The target is a glutaredoxin family protein from Actinomycetota, or possibly one domain of it. Its site combines an acidic helical stretch with neighboring strands and loops, and the binder is a nanobody.

Target sequence: MTDVRITLLGKPGCHLCDDARAVVERVAADLDVPWDERDVTASEDDLREYGDQIPVTFLNGVRHDFWRVDEARLRAAIGRLRG

Starting nanobody: QVQLVESGGGLVQAGGSLRLSCAASGRTSHIKLMGWYRQAPGKQRELVAAITRSGSTKYGDFVKGRFTISRGNAKNTVYLQMNSLSVEDTAVYYCAATSEYILLTYPLTESMFDYWGQGTQVTVSS

Folding the sequences together gives this model.
């Protein structure tokens, strides 16, 4: 059994980030999966890599999706990681 | 697609220093992270250090400031400067690389790395 953590990379004032956060919050609550949100501007590496693609969703530190979060795909990806 | 070649290993007395080099060749433009792992007899492979293309670094807890990872001017070479070596540092040291972007705030596991060198032996004598 593999623990799963969701990280949402975004920034303040980002409407797409608000939409993505709502999906992540719901899925995380339903599946009892911890999650956090980070400001893309807090890391030079993150900003260079993803500044034009926010919001970005990561599972266990690896990119899952960007711009929008499809709830079904997120649930499926978490399920595959848990085994 | 990517080949990693380590050099600089050898025998050194405790308290001494060594500098390991790793040269990447092939389709290197997609490499996002390079680093070093080590494996001592009877132990699992463990992270020593990793460095991103922009120069951000992460170290294994056992390093305690003794080792420094850096990139060469050509960007396809990484170095590991190892100082204050002890017998416990005796291991095979492996260069590793991945094309995946990984958040450095998350632990780096060996399964995240796609490419591995053949390893170079470092032996520290008392």
């Amino acid at each position: 059994m593999t623990d799963v953590r969701i990280t949402l990379l975004g920034k303040p004032g980002c409407h797409l980030c608000d939409d993505a956060r709502a999906v992540v919050e719901r899925v995380a609550a339903d599946l009892d999966v911890p999650w956090d949100e980070r400001d893309v501007t807090a890391s030079e590496d993150d900003l260079r890599e993803y500044g034009d693609q926010i919001p970005v969703t990561f599972l266990n530190g690896v990119r899952h999706d960007f711009w929008r979060v499809d709830e079904a795909r997120l649930r499926a990806a978490i399920g595959r990681l848990r085994g | 697609q990517v080949q990693l070649v380590e050099s600089g290993g050898g025998l050194v007395q405790a308290g001494g220093s060594l500098r390991l080099s790793c040269a990447a060749s092939g389709r290197t433009s997609h490499i996002k992270l390079m680093g070093w792992y080590r494996q001592a007899p009877g132990k699992q492979r463990e992270l020593v250090a990793a460095i991103t293309r922009s120069g951000s670094t992460k170290y294994g807890d056992f390093v305690k400031g003794r080792f420094t990872i850096s990139r060469g001017n050509a960007k396809n070479t990484v170095y590991l400067q190892m100082n204050s070596l002890s017998v416990e540092d005796t291991a095979v040291y492996y260069c590793a690389a991945t094309s995946e972007y990984i958040l450095l705030t998350y632990p780096l596991t060996e399964s995240m790395f796609d490419y591995w060198g053949q390893g170079t032996q470092v032996t520290v004598s008392s």

All structures and binding effects here are computed predictions, not experimental measurements. Residues are numbered sequentially along each chain, without an antibody numbering scheme.

At the start, the binder's third recognition loop, CDR3, lays Leu103 against target Thr7, Phe58 and Gly61. In CDR2, Thr52, Ser54 and Ser56 hydrogen bond to target Asp45, while Lys32 in CDR1 forms a salt bridge with target Glu49. Each variant is made from, and compared with, the best design so far, called the template.

## Ser56 to Trp

If Ser56 is changed to Trp, the binder is predicted to bind better. This CDR2 position trades its hydrogen bond to target Asp45 for a broad ring resting on that residue, and the pose shifts. The binder's Lys32 salt bridge and Thr52 contacts disappear, but CDR3 gains backbone hydrogen bonds, from Tyr101 to target Arg63 and from Ile102 to target Tyr50. The benefit may owe as much to this reseating as to the ring itself. The variant becomes the template.

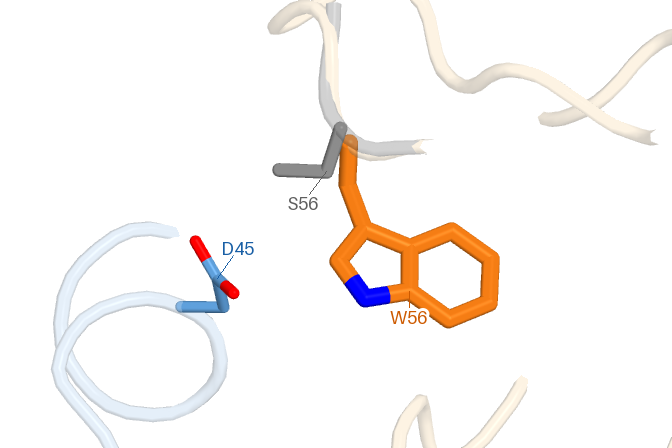
Ser56 to Trp beside target Asp45, with the old binder laid onto the new pose, the old side chain gray, the new one orange and the target blue. Only one of the repeated predictions is pictured each time, with dashes for its possible hydrogen bonds; the text goes by what most predictions agree on, which may be fewer bonds.

## Trp56 to Leu, Tyr101 to Ser

Trp56 to Leu with Tyr101 to Ser has essentially no predicted effect on binding. Leu56 lies against target Asp45 and Glu49. Ser101 gives up the ring's contact with target Tyr50 but keeps the backbone bond to Arg63, which needs no particular side chain. That bond may matter more than the ring, though the edits could also offset each other. The template stays.

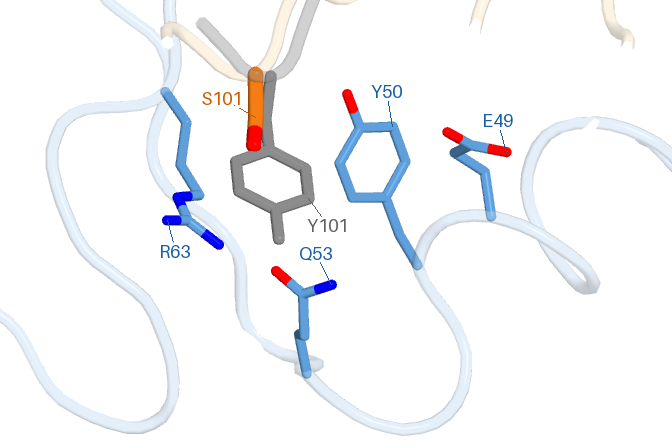
Tyr101 to Ser, with target Glu49, Tyr50, Gln53 and Arg63.

## Leu103 to Phe, Met112 to Tyr

The variant with Leu103 to Phe and Met112 to Tyr shows far poorer predicted binding. In the template, both CDR3 residues touch target Gly61, and Leu103 also bonds to its backbone. Rigid rings may be too bulky here, but the variant cannot be placed reliably on the target, so crowding is only an inference. Neither edit is kept.

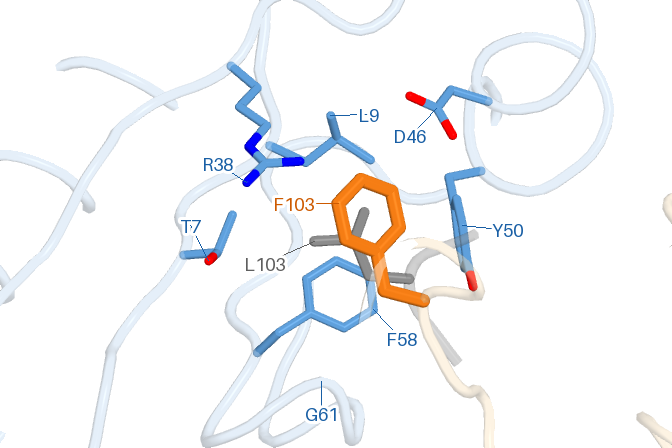
Leu103 to Phe among target residues including Thr7, Leu9, Phe58 and Gly61.

## Trp56 to Asn, Leu104 to Lys

Against the template, Trp56 to Asn with Leu104 to Lys is expected to bind much more weakly. Both original side chains rest on target Asp45. Lysine might seem a natural partner for that acid, yet no dependable complex emerges. Losing nonpolar surface in CDR2 and CDR3 together may outweigh any attraction, and the template is unchanged.

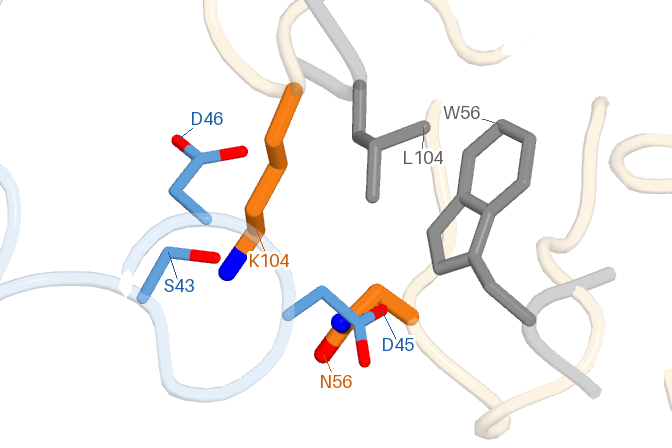
Leu104 to Lys and Trp56 to Asn, with target Ser43, Asp45 and Asp46.

## Leu104 to Asn, Thr105 to Glu

If Leu104 becomes Asn and Thr105 becomes Glu, predicted binding is far worse. The template's Thr105 hydrogen bonds to target Arg38. Glutamate could pair with arginine, but it is longer and brings negative charge toward an acidic site, while asparagine removes leucine's nonpolar surface. The resulting pose is too uncertain to separate these effects, and both edits are dropped.

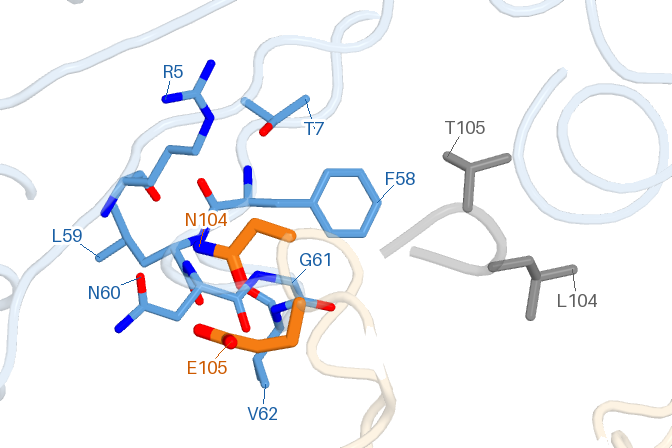
Leu104 to Asn and Thr105 to Glu, laid onto the earlier pose, with target residues including Thr7, Phe58 and Gly61.

## Tyr101 to Arg, Ile102 to Met

Tyr101 to Arg with Ile102 to Met is computed to be strongly unfavorable. In the template, this CDR3 pair makes backbone bonds to target Arg63 and Tyr50, and Ile102 touches target Val62. Arginine might be repelled by Arg63, and flexible methionine might brace the loop less well than branched isoleucine. The new contacts cannot be trusted, and the template stands.

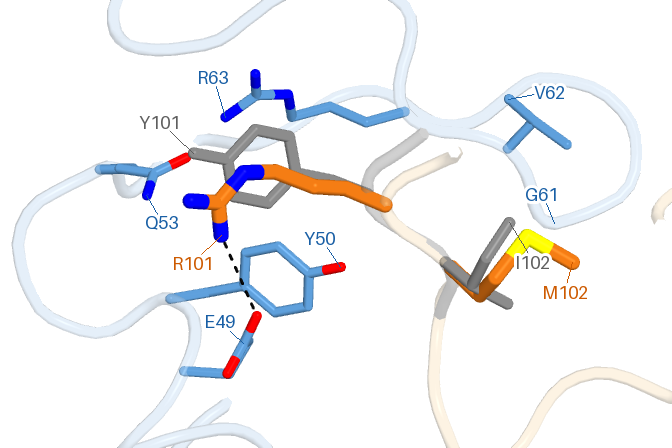
Tyr101 to Arg and Ile102 to Met, with target residues including Tyr50, Val62 and Arg63.

## Leu104 to Tyr, Tyr106 to Glu

The variant with Leu104 to Tyr and Tyr106 to Glu shows much poorer modelled binding. The binder's Tyr106 normally covers the target loop at Asn60 and Gly61, where glycine leaves the backbone accessible to a flat ring. Glutamate offers no such face, and tyrosine at 104 may fit poorly against target Asp45. The variant has no clear placement and is set aside.

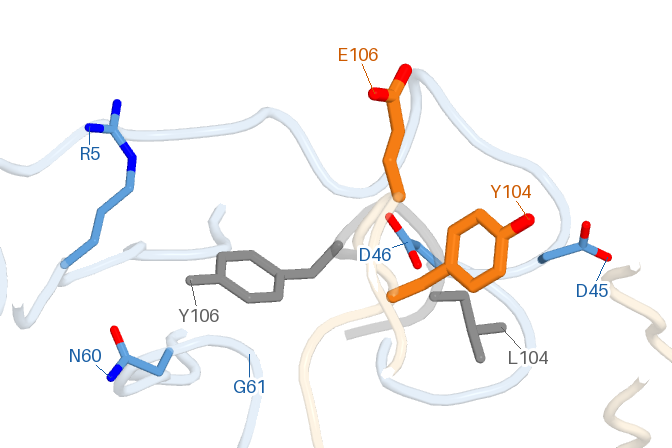
Leu104 to Tyr and Tyr106 to Glu, laid onto the earlier pose, with target Arg5, Asp45, Asp46, Asn60 and Gly61.

## Tyr101 to Glu, Ile102 to Phe

Compared with the template, Tyr101 to Glu plus Ile102 to Phe is predicted to bind far more weakly. An acid replaces the ring that lay on target Tyr50, next to Glu49, and a bulky ring replaces the isoleucine on target Val62. Repulsion and crowding are both plausible, though no reliable structure confirms either. Neither edit carries forward.

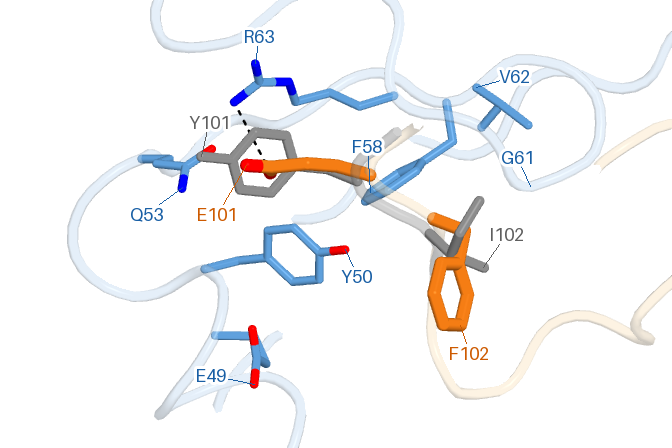
Tyr101 to Glu and Ile102 to Phe, with target residues including Glu49, Tyr50 and Val62.

## Glu100 to Tyr, Tyr106 to Gln

If Glu100 becomes Tyr and Tyr106 becomes Gln, the binder is expected to bind much worse. The template's Glu100 touches target Val62, while the variant's contacts are unresolved. Losing the ring over target Asn60 and Gly61 is again a possible cause, but Tyr100 could contribute too. The template remains.

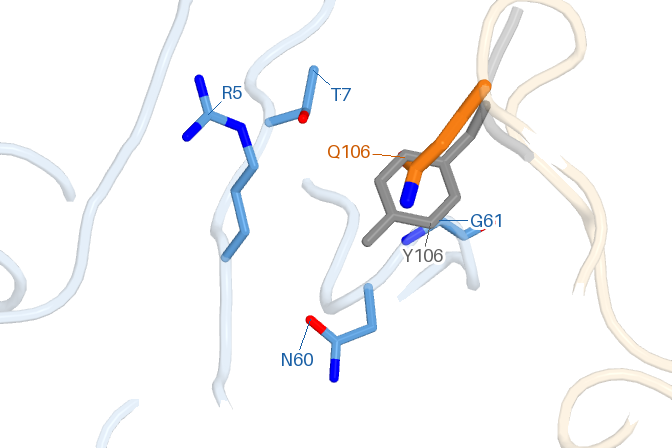
Tyr106 to Gln, with target Arg5, Thr7, Asn60 and Gly61.

## Tyr101 to Trp, Leu103 to Val

Tyr101 to Trp with Leu103 to Val is predicted to be highly unfavorable. Both edits preserve chemical class but alter shape. Valine may be too short to reach target Thr7 and Phe58, and tryptophan too large beside target Tyr50 and Arg63. No convincing pose is found, and the pair is discarded.

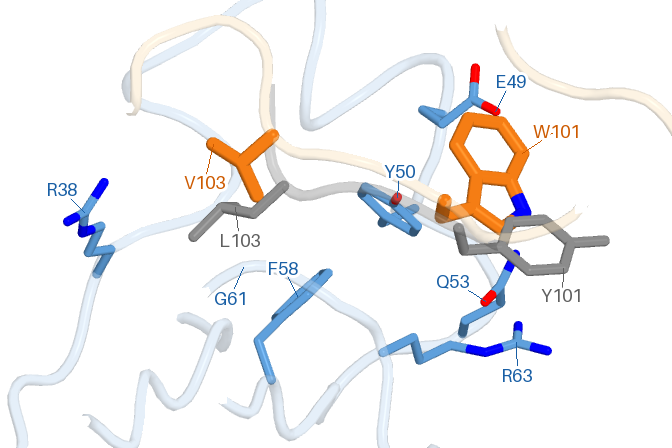
Leu103 to Val and Tyr101 to Trp, laid onto the earlier pose, with target residues including Tyr50, Phe58 and Arg63.

## Ile102 to Leu, Met112 to Arg

The variant with Ile102 to Leu and Met112 to Arg shows far poorer computed binding. Leucine moves the branch point of the side chain that met target Val62, and arginine puts a charge where methionine touched target Gly61. Either could unsettle CDR3, whose position on the target is now uncertain. The template is retained.

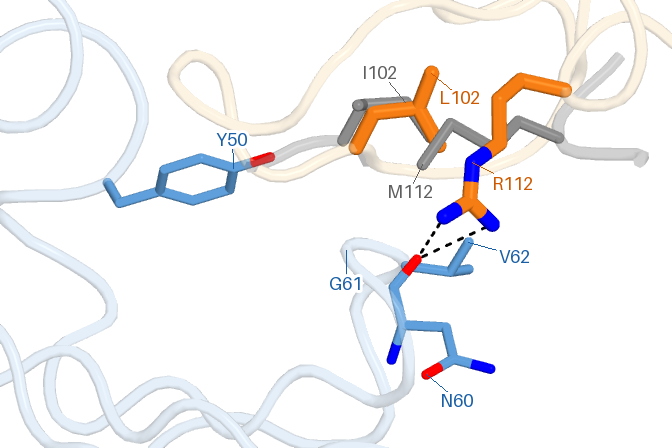
Ile102 to Leu and Met112 to Arg, with target Tyr50, Asn60, Gly61 and Val62.

## Lys58 to Asn, Glu100 to Arg

Against the template, Lys58 to Asn with Glu100 to Arg is predicted to bind tighter. Binder position 58, in CDR2, makes no lasting target contact either way, and Arg100 leans on target Val62 as glutamate did. The contacts therefore do not explain the gain, although a more positive binder may suit the acidic site. Both edits enter the template.

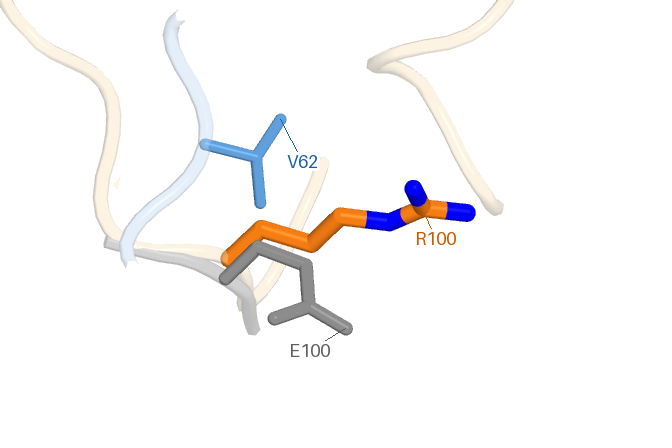
Glu100 to Arg beside target Val62.

## Ser54 to His, Tyr106 to His

If Ser54 and Tyr106 both become His, modelled binding is far worse. Ser54 in CDR2 only grazes target Arg48 and Glu49, whereas Tyr106 sits on target Asn60 and Gly61. A smaller, more polar ring may cover that loop poorly, but without a trustworthy pose, added bulk at 54 cannot be excluded. Neither edit is kept.

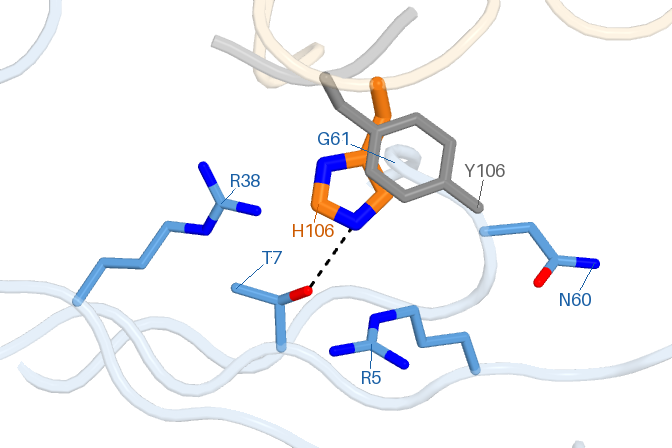
Tyr106 to His, with target residues including Arg38, Asn60 and Gly61.

## Ser54 to Pro, Leu103 to Phe

Ser54 to Pro with Leu103 to Phe is strongly unfavorable in the prediction. The template's Leu103 nestles among target Thr7, Leu9, Phe58 and Gly61. Phenylalanine here again coincides with an ill-defined complex, suggesting limited room, though proline could also distort CDR2. The template stays.

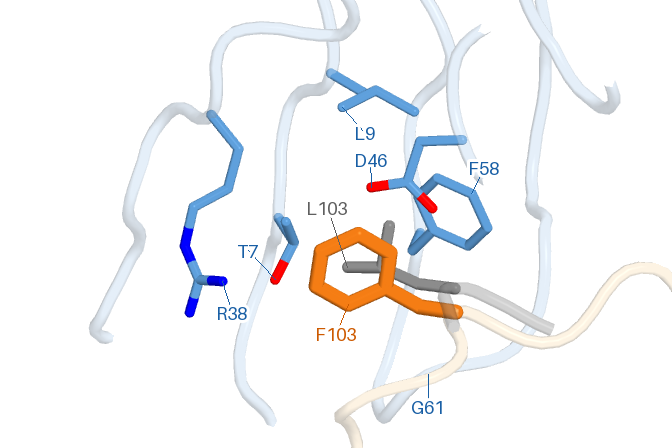
Leu103 to Phe, with target residues including Thr7, Leu9, Phe58 and Gly61.

## Tyr101 to Phe

The Tyr101 to Phe variant shows about the same predicted binding. Phenylalanine keeps the contacts with target Tyr50 and Arg63, including the backbone bond to the latter. This lone edit removes only the hydroxyl, so that group appears dispensable. The template keeps tyrosine.

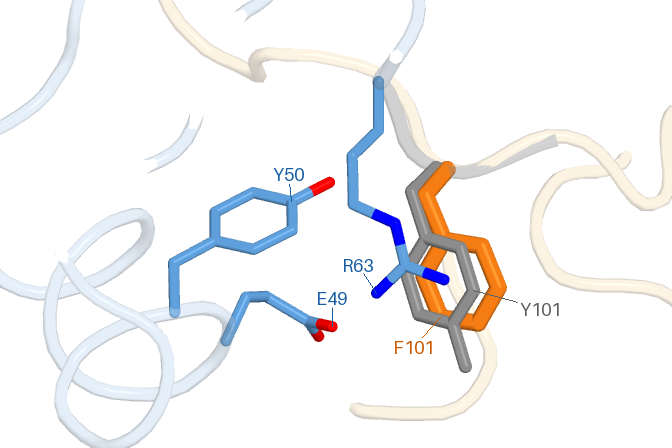
Tyr101 to Phe, with target Glu49, Tyr50 and Arg63.

## Lys32 to Glu, Thr105 to Ser

Compared with the template, Lys32 to Glu plus Thr105 to Ser is expected to bind tighter. Ser105 keeps the hydrogen bonds to target Arg38 and Asp46, while the backbone bond switches from Arg38 to Asp46. Binder Trp56 also gains a hydrogen bond to target Asp45. Glu32 replaces a lysine that had no steady contact and sits near the like charge of target Glu49, which hardly explains a gain. The smaller serine may let CDR3 settle better, but neither edit is tested alone. Both are kept.

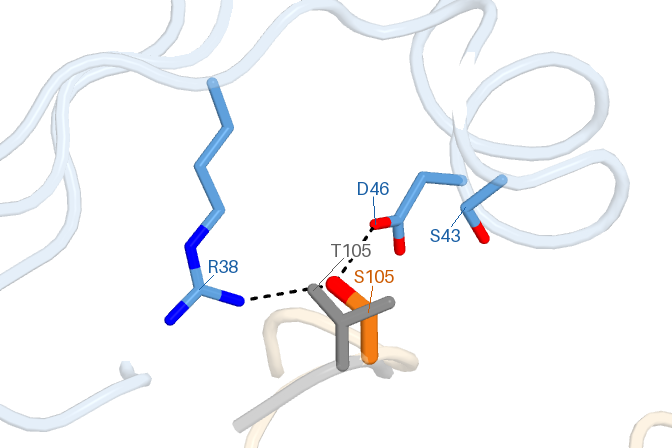
Thr105 to Ser, with target Arg38, Ser43 and Asp46.

## What the target wants

The best design overall carries Lys32 to Glu, Ser56 to Trp, Lys58 to Asn, Glu100 to Arg and Thr105 to Ser. It is predicted to bind far better than the start, with a confidently modelled interface.

Final nanobody: QVQLVESGGGLVQAGGSLRLSCAASGRTSHIELMGWYRQAPGKQRELVAAITRSGWTNYGDFVKGRFTISRGNAKNTVYLQMNSLSVEDTAVYYCAATSRYILLSYPLTESMFDYWGQGTQVTVSS

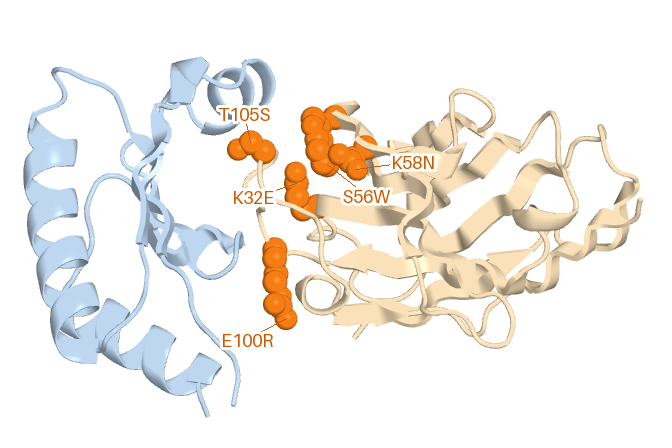
The final complex, with the target pale blue, the binder pale orange and side chains that differ from the start as orange spheres.

The predictions favor an interface carried by CDR3, with backbone bonds from binder positions 101, 102 and 103 to target Arg63, Tyr50 and Gly61. Around these, they favor isoleucine at 102, leucine at 103 on the target's strands, leucine at 104 on its helix, and Tyr106 and Met112 over its loop. Position 101 accepts tyrosine or phenylalanine, and even serine alongside Leu56.

Near the target's acidic helix, the predictions favor a large hydrophobic residue at binder position 56 and a small hydroxyl side chain at 105. Arg100 is also favored, at least together with Asn58. They argue against resizing Leu103, making 104 polar, or replacing Ile102, Tyr106 or Met112, though each of those warnings rests on paired edits.